The surface covered by the binder ran from the end of a helix, through the following loop and onto a strand, with neighbouring loops at its edge. It belonged to an ACT domain-containing protein from Pontibacter, and the binder was a nanobody of 112 residues. All structures and binding outcomes described here were computed, not measured.

Target sequence: MQTLKIYTENKIGVLEKVTTVFTRNRVNIMTLNLRANALQELSLISVSADISQELAQKVIPQLKRIIEVADAKLKEGSKL

Starting nanobody, numbered sequentially like the target: EVQLVESGGGLVQAGGSLRLSCVASGIGFNLDYMAWYRQPPGNERDWVATIKGGRIFYADSVKGRFTVSRDNAKNTLYLQMNSLEPEDTATYYCWDNDRQIWGQGTLVTVSS

A model of the two together, with the target as the first chain:
């Protein structure tokens, strides 16, 4: 079980783009939490999935390609 | 060949300022699709700032103190660091999101 933290603008379609990355990599999402604050530039999407550290390292660059995403990382300080 | 080269690191007293440069060598760099990261000694690489599509985002720990800018004529991305604190000590890296490549890094040391 790994948790990915995704710092992103809260714009229409961003959640779909994020979840699509997990679908493309055939990853089942176990939990998804979005903490949006209308007064902040960035929101946090936390995704937990049963994913190897190796696969997480492949997913993170794909998330970073999303234009609205400022950064993505593993919660436990993965070795990226 | 395409590469990123950071420079401008060094030793500075707390409260001081430094300006880092990231020179992109090669054709077709998009300076509006890049980021700055840093790796403190003995720690993992942390996000500092991102520039995408004319928008600039900063980590909370540096907001108000650090500024990203660019000079397209020089293919250079800058990080202006003001009000430096000892916890800003790290090797700073630039990141090209399009090619998914890192620079070699430049060491910044902030002394008390």
């Amino acid at each position: 079980m790994q948790t990915l933290k995704i710092y992103t603008e809260n714009k229409i379609g961003v959640l779909e783009k994020v979840t699509t990355v997990f679908t493309r990599n055939r990853v089942n999402i176990m939990t998804l939490n979005l903490r949006a604050n209308a007064l902040q530039e960035l929101s946090l999407i936390s995704v937990s999935a049963d994913i190897s550290q190796e696969l997480a390292q492949k997913v993170i660059p794909q998330l970073k390609r999303i234009i609205e995403v400022a950064d993505a990382k593993l919660k436990e300080g993965s070795k990226l | 060949e395409v590469q990123l080269v950071e420079s401008g690191g060094g030793l500075v007293q707390a409260g001081g300022s430094l300006r880092l440069s990231c020179v992109a060598s090669g054709i077709g760099f998009n300076l509006d699709y890049m980021a700055w990261y840093r790796q403190p000694p003995g720690n993992e690489r942390d996000w500092v700032a991102t520039i995408k599509g004319g928008r600039i985002f900063y980590a909370d720990s540096v907001k108000g103190r650090f500024t990203v800018s660019r000079d397209n004529a020089k293919n250079t991305l800058y990080l202006q660091m003001n009000s430096l604190e000892p916890e800003d000590t790290a090797t700073y890296y630039c990141w090209d999101n399009d090619r998914q490549i890192w620079g070699q890094g430049t060491l910044v040391t902030v002394s008390s």

On the target, the helix contributed Pro61, Lys64 and Arg65, the loop Ile66 to Val69, and the strand Ala70 and Asp71. Each variant was compared with its parent, the best design up to that point.

The affinity of the Lys52→Ala + Asn97→Asp variant was estimated to be lower than that of the parent. Lys52 in CDR2 had hydrogen-bonded to the target backbone at Lys64, Ile66 and Val69, and Asn97 in CDR3 to that of Lys64. The nanobody adopted a different pose, in which Ala52 only grazed the target and Asp97 engaged its Tyr7, Arg35 and Leu39. Either mutation could have caused the move.

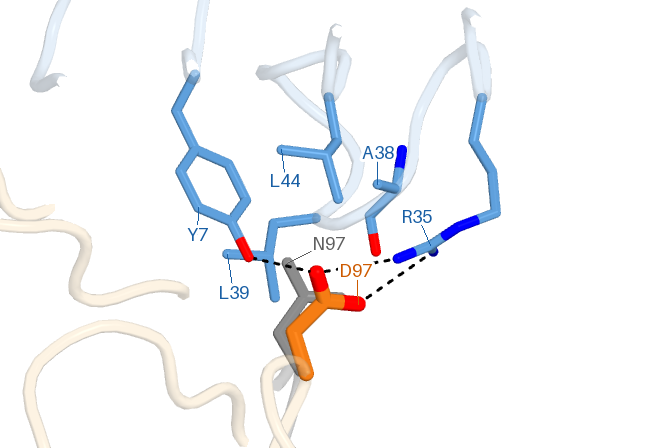
Asn97→Asp near target Tyr7, Arg35 and Leu39, with the old binder laid onto the new pose (old side chain gray, new orange, target residues blue). Here and below, any dashes link polar atoms that lie close in one sampled model; the text counts only contacts that most of the models share.

For Tyr33→Asn, the predicted result was a gain in binding. This CDR1 position exchanged a hydrogen bond to the backbone of target Arg65 for one to that of Lys64, while the nanobody's Asn97 moved its backbone bond to Pro61. A short amide may have fitted the helix end better than a long phenol. The variant became the parent.

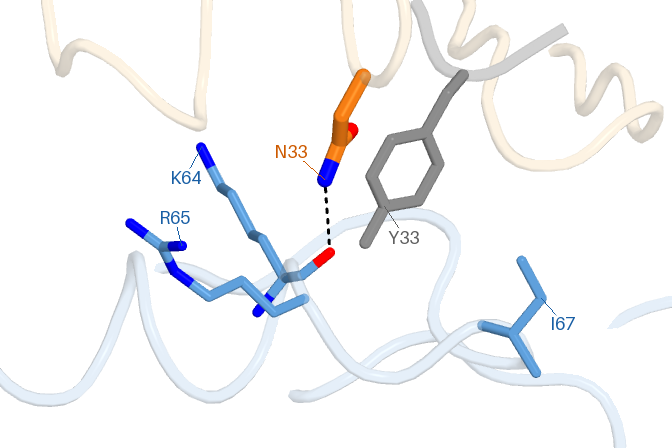
Tyr33→Asn beside target Lys64, Arg65 and Ile67.

Asn97→Trp + Asp98→Val in CDR3 was predicted to strongly disfavor binding. Asn97 had lain against target Pro61 and Lys64, and Asp98 had formed a salt bridge with Arg65. With both polar side chains made hydrophobic, the nanobody could not be reliably placed on the target.

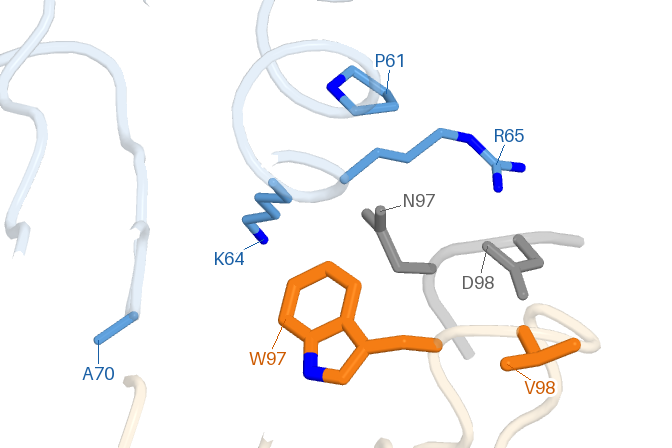
Asn97→Trp + Asp98→Val with target Pro61, Lys64 and Arg65.

The Asn33→Asp variant had a lower estimated affinity than the parent. The hydrogen bond to the backbone of target Lys64 disappeared, and Asp33 found no lasting partner. Aspartate resembles asparagine in shape but cannot donate a hydrogen bond, which a backbone carbonyl here probably required.

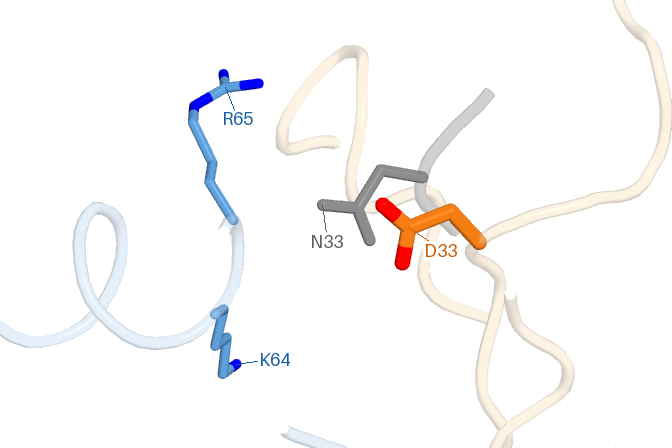
Asn33→Asp beside target Lys64 and Arg65.

Modelling Gly53→Leu in CDR2 gave a loss of binding relative to the parent. Leucine rested on target Ile67, which glycine had only brushed, but the nanobody's Asp98 lost its salt bridge with Arg65. The added bulk may have disturbed the seating of the other loops.

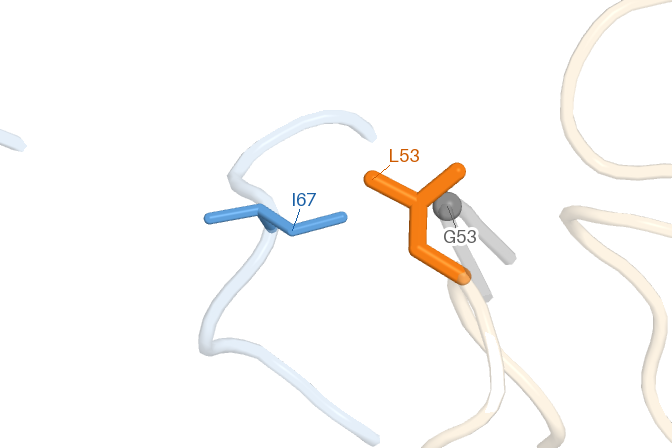
Gly53→Leu next to target Ile67.

Asn33→Asp + Asp98→Glu disfavored binding in the prediction. Asp33 again failed to bond to target Lys64, and the longer Glu98 kept only a marginal contact with Arg65 in place of the salt bridge. Since Asp33 alone had been unfavorable, the cost of Glu98 remained uncertain.

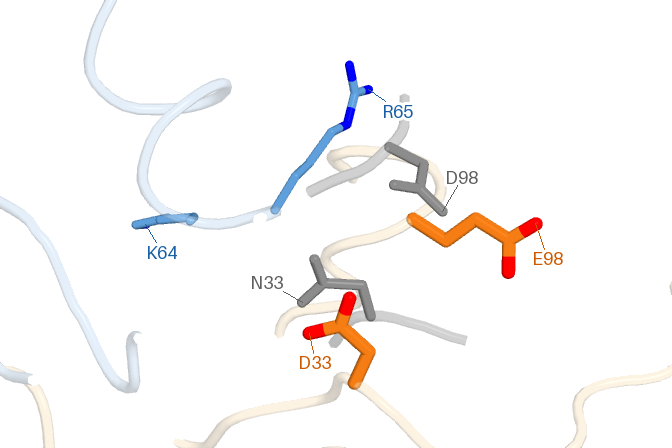
Asn33→Asp + Asp98→Glu with target Lys64 and Arg65.

The affinity of the Arg55→Ile variant was estimated to be far below the parent's. Arg55 in CDR2 had paired with target Glu9 and lain along Ile67, despite the like charge of Lys11 nearby. No dependable complex emerged with isoleucine, suggesting that a short hydrophobic group could not replace a long cationic one.

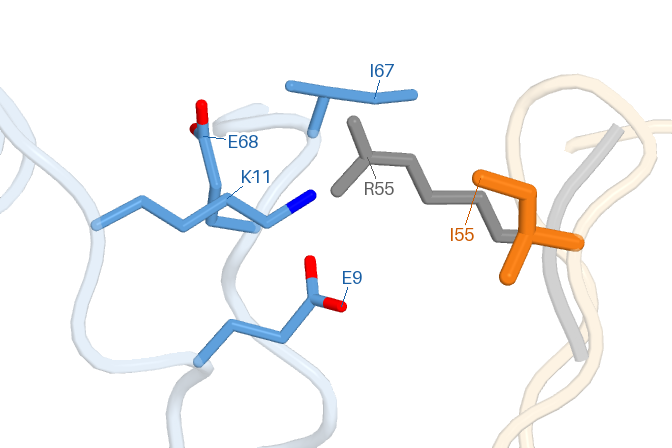
Arg55→Ile, laid onto the parent's pose, with target Glu9, Lys11 and Ile67.

For Asn97→Trp alone, the computed result was a large loss of binding. The amide that had bonded to the backbone of target Pro61 gave way to a bulky indole, and the binding mode became uncertain. Tryptophan was thus sufficient to explain the earlier result with Val98, perhaps through crowding at the helix.

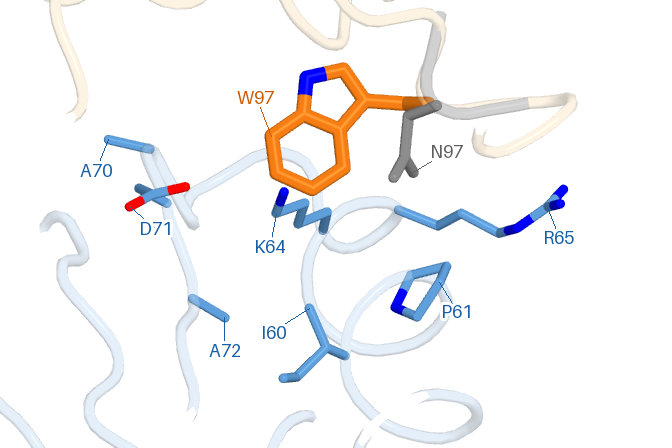
Asn97→Trp, laid onto the parent's pose, with target Pro61, Lys64 and Arg65.

Thr50→Asp in CDR2 was expected to disfavor binding heavily. Thr50 had hydrogen-bonded to the backbone of target Ala70, whereas the variant had no well-defined placement. A carboxylate would lack the hydroxyl's donor and might be repelled by the target's adjacent Asp71.

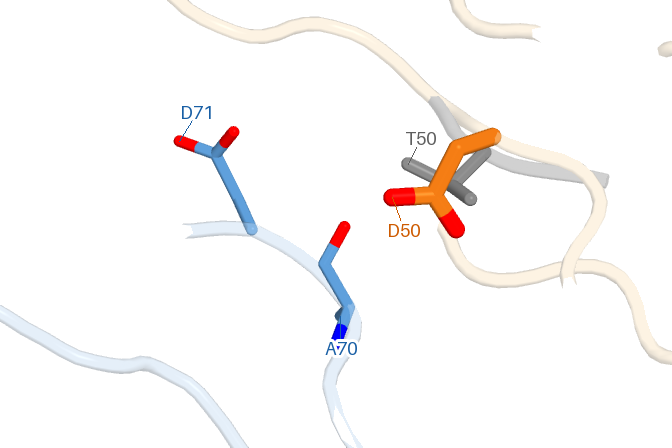
Thr50→Asp, laid onto the parent's pose, with target Ala70 and Asp71.

The Asn97→Leu variant was estimated to bind much more weakly than the parent. Leucine is close to asparagine in size but cannot reproduce its hydrogen bond to target Pro61, and again no reliable complex was obtained. Bulk alone therefore seemed insufficient to explain the sensitivity of this position, and polarity probably mattered.

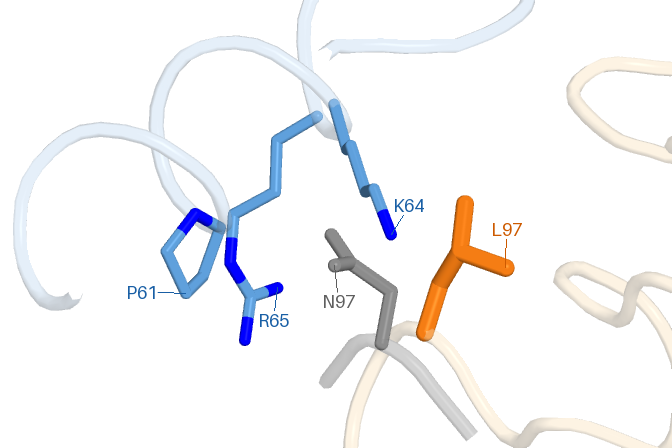
Asn97→Leu with target Pro61, Lys64 and Arg65.

The predicted outcome of Asn33→Thr + Asn97→Arg was a large loss of binding. Both amides that had bonded to the target helix, at Lys64 and Pro61, were removed, and the nanobody's position was left unresolved. Arginine may also have been repelled by target Lys64 and Arg65, although the two mutations were not separated.

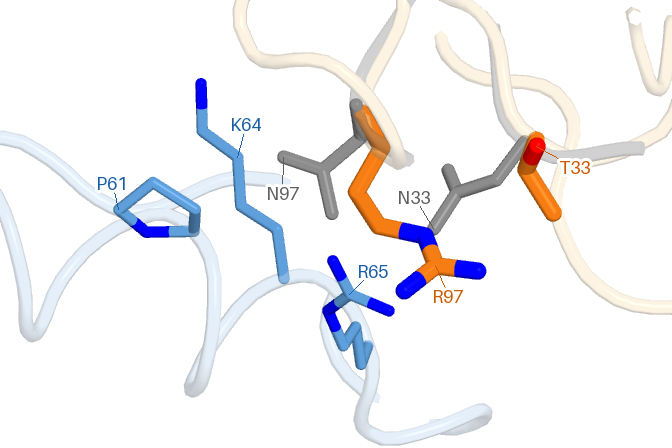
Asn33→Thr + Asn97→Arg, laid onto the parent's pose, with target Pro61, Lys64 and Arg65.

Phe57→Arg in CDR2 strongly disfavored modelled binding. The ring had covered target Leu42, Ala70 and Glu9, and without it no trustworthy arrangement was found. The chance of pairing with Glu9 apparently did not compensate for putting a charge on a largely nonpolar patch.

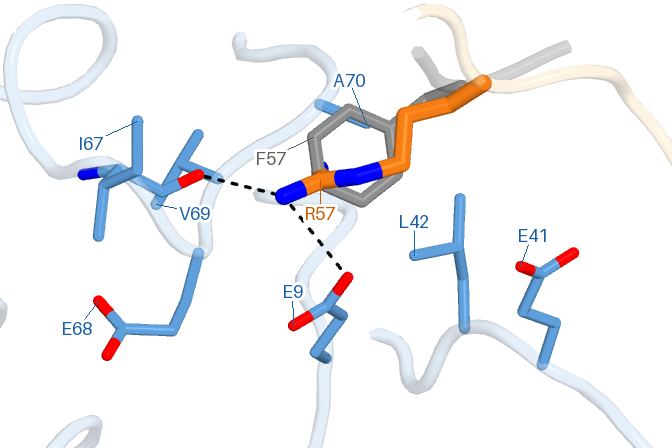
Phe57→Arg with target Glu9, Leu42 and Ala70.

The affinity of the Phe29→Ala + Ile56→Thr variant was estimated to be higher than that of the parent. Neither position, in CDR1 and CDR2 respectively, touched the target consistently before or after, so the contacts did not explain the gain. Both mutations were carried forward.

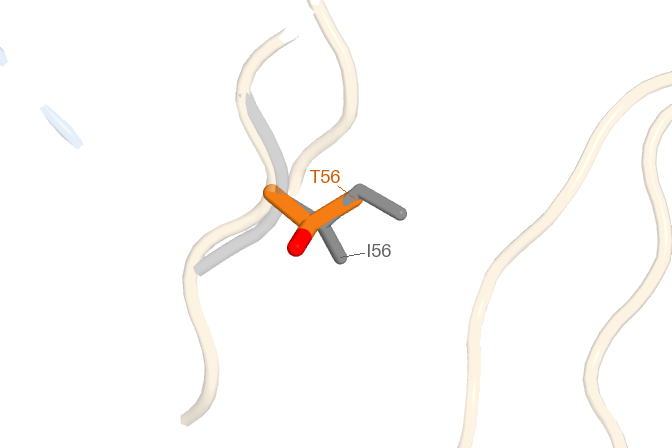
Ile56→Thr, with no target residue close enough to be drawn.

For Asp98→Ala + Gln100→Gly in CDR3, the calculation returned a large loss of binding. Asp98 had held target Arg65 through a salt bridge and a backbone hydrogen bond, and Gln100 had rested on Pro61. Ala98 scarcely reached Arg65, Gly100 made no persistent contact, and the nanobody's Asn33 and Asn97 lost their bonds to the helix. Trimming the pair seemed to loosen this whole edge of the interface.

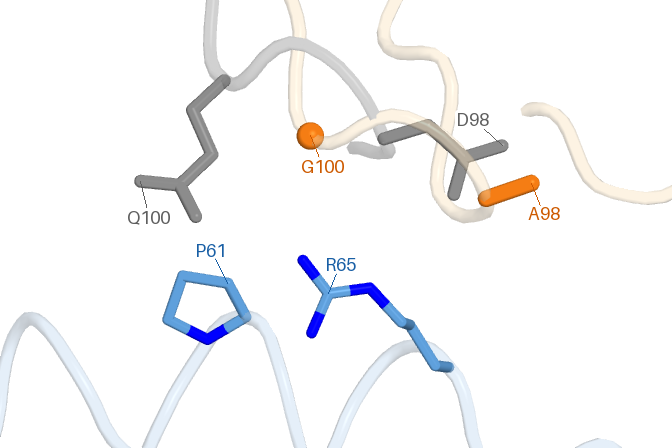
Asp98→Ala + Gln100→Gly with target Pro61 and Arg65.

Arg55→Lys + Trp95→Tyr was predicted to favor binding. Lys55 retained the salt bridge with target Glu9 and the contact with Ile67, and also lay against Glu9. Tyr95 in CDR3, like the tryptophan, only skimmed target Lys64. The nanobody's framework Lys63 gained a hydrogen bond to the backbone of Gln40, while Asn97 lost hold of Pro61. Neither mutation could be credited alone, and both entered the parent.

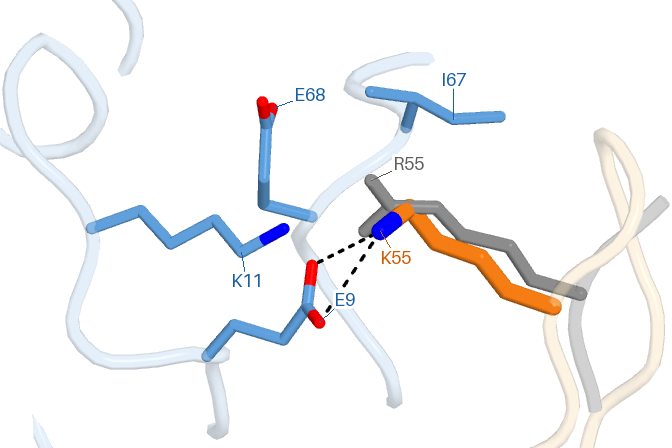
Arg55→Lys with target Glu9, Lys11 and Ile67.

The Lys52→Gln variant's estimated affinity was far lower than the parent's. Glutamine still touched target Ile67, but of the backbone hydrogen bonds to Lys64, Ile66 and Val69 it kept only that to Ile66. Lysine's ammonium group can donate to several carbonyls at once and probably capped the helix end, a role that a neutral amide would fill poorly.

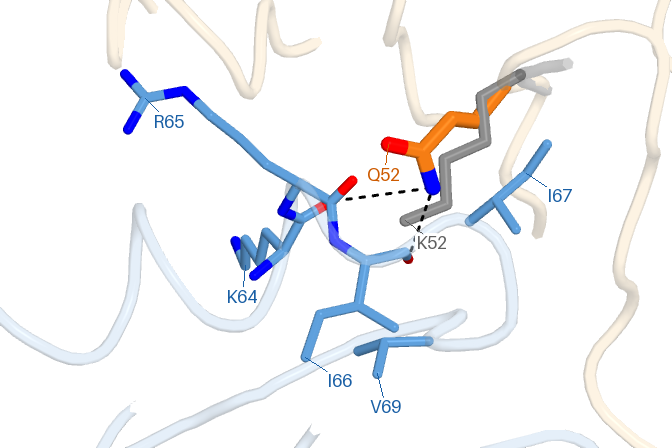
Lys52→Gln with target Lys64, Ile66, Ile67 and Val69.

Modelling Thr50→Ile gave a large loss of binding. Isoleucine made nonpolar contact with target Ala70 in place of the backbone hydrogen bond. The pose shifted, separating the nanobody's Trp47 from Ala70 and breaking the bond from Asn33 to Lys64. Together with the aspartate variant, this suggested a need for a small, neutral hydroxyl side chain.

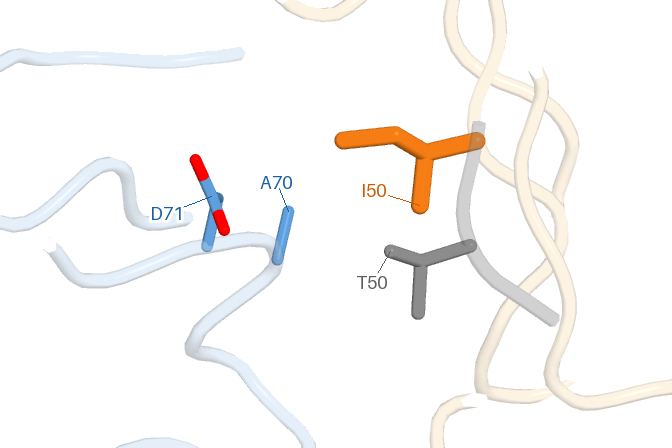
Thr50→Ile with target Ala70 and Asp71.

Gly53→Ala was predicted to disfavor binding. The new methyl group met target Ile67, but the nanobody's Lys55 lost its own contact there, and Asn33 switched its backbone bond from Lys64 to Arg65. As with leucine, extra contact brought no benefit, implying that this CDR2 position needed glycine's small size or backbone freedom.

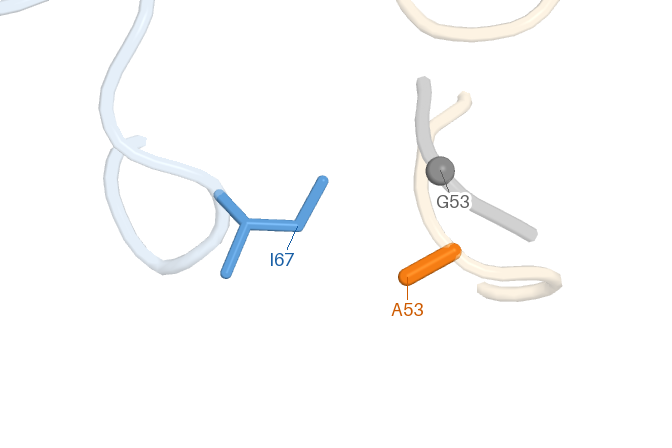
Gly53→Ala next to target Ile67.

The best design overall thus carried Phe29→Ala + Tyr33→Asn + Arg55→Lys + Ile56→Thr + Trp95→Tyr. It was predicted to bind far better than the starting nanobody, with a confidently modelled interface.

Final sequence: EVQLVESGGGLVQAGGSLRLSCVASGIGANLDNMAWYRQPPGNERDWVATIKGGKTFYADSVKGRFTVSRDNAKNTLYLQMNSLEPEDTATYYCYDNDRQIWGQGTLVTVSS

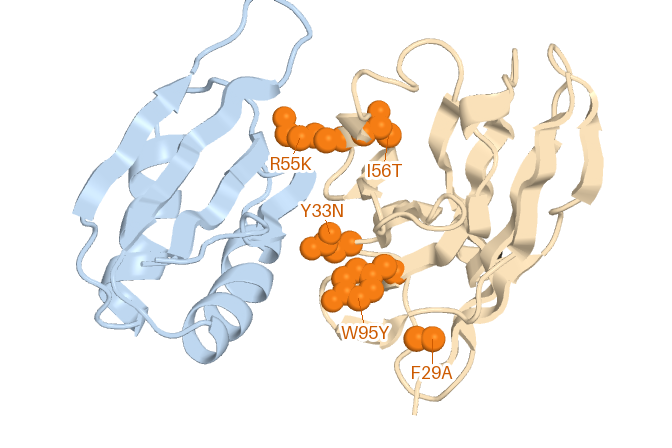
The final complex, with the target pale blue, the binder pale orange and side chains that differ from the start as orange spheres.

The predictions favored a binder that offered well-placed hydrogen bonds to the target's exposed backbone: Lys52 to Lys64, Ile66 and Val69, Asn33 to Lys64, and Thr50 to Ala70. They also favored the small amide of Asn97 against target Lys64, and a long cationic side chain at binder position 55 opposite Glu9. Asp98 paired with target Arg65 and Gln100 rested on Pro61, although neither was mutated alone. Nonpolar cover of target Leu42 and Ala70 came from Phe57 and the framework's Trp47, while Tyr37 bonded to Lys64 and Asp71; these two framework residues were never varied.

The models argued against aspartate at binder positions 33 and 50, hydrophobic replacements at 50, 55 and 97, a neutral amide at 52, arginine at 57 and enlargement of Gly53. On this surface, they favored preserving the polar network over adding hydrophobic contact.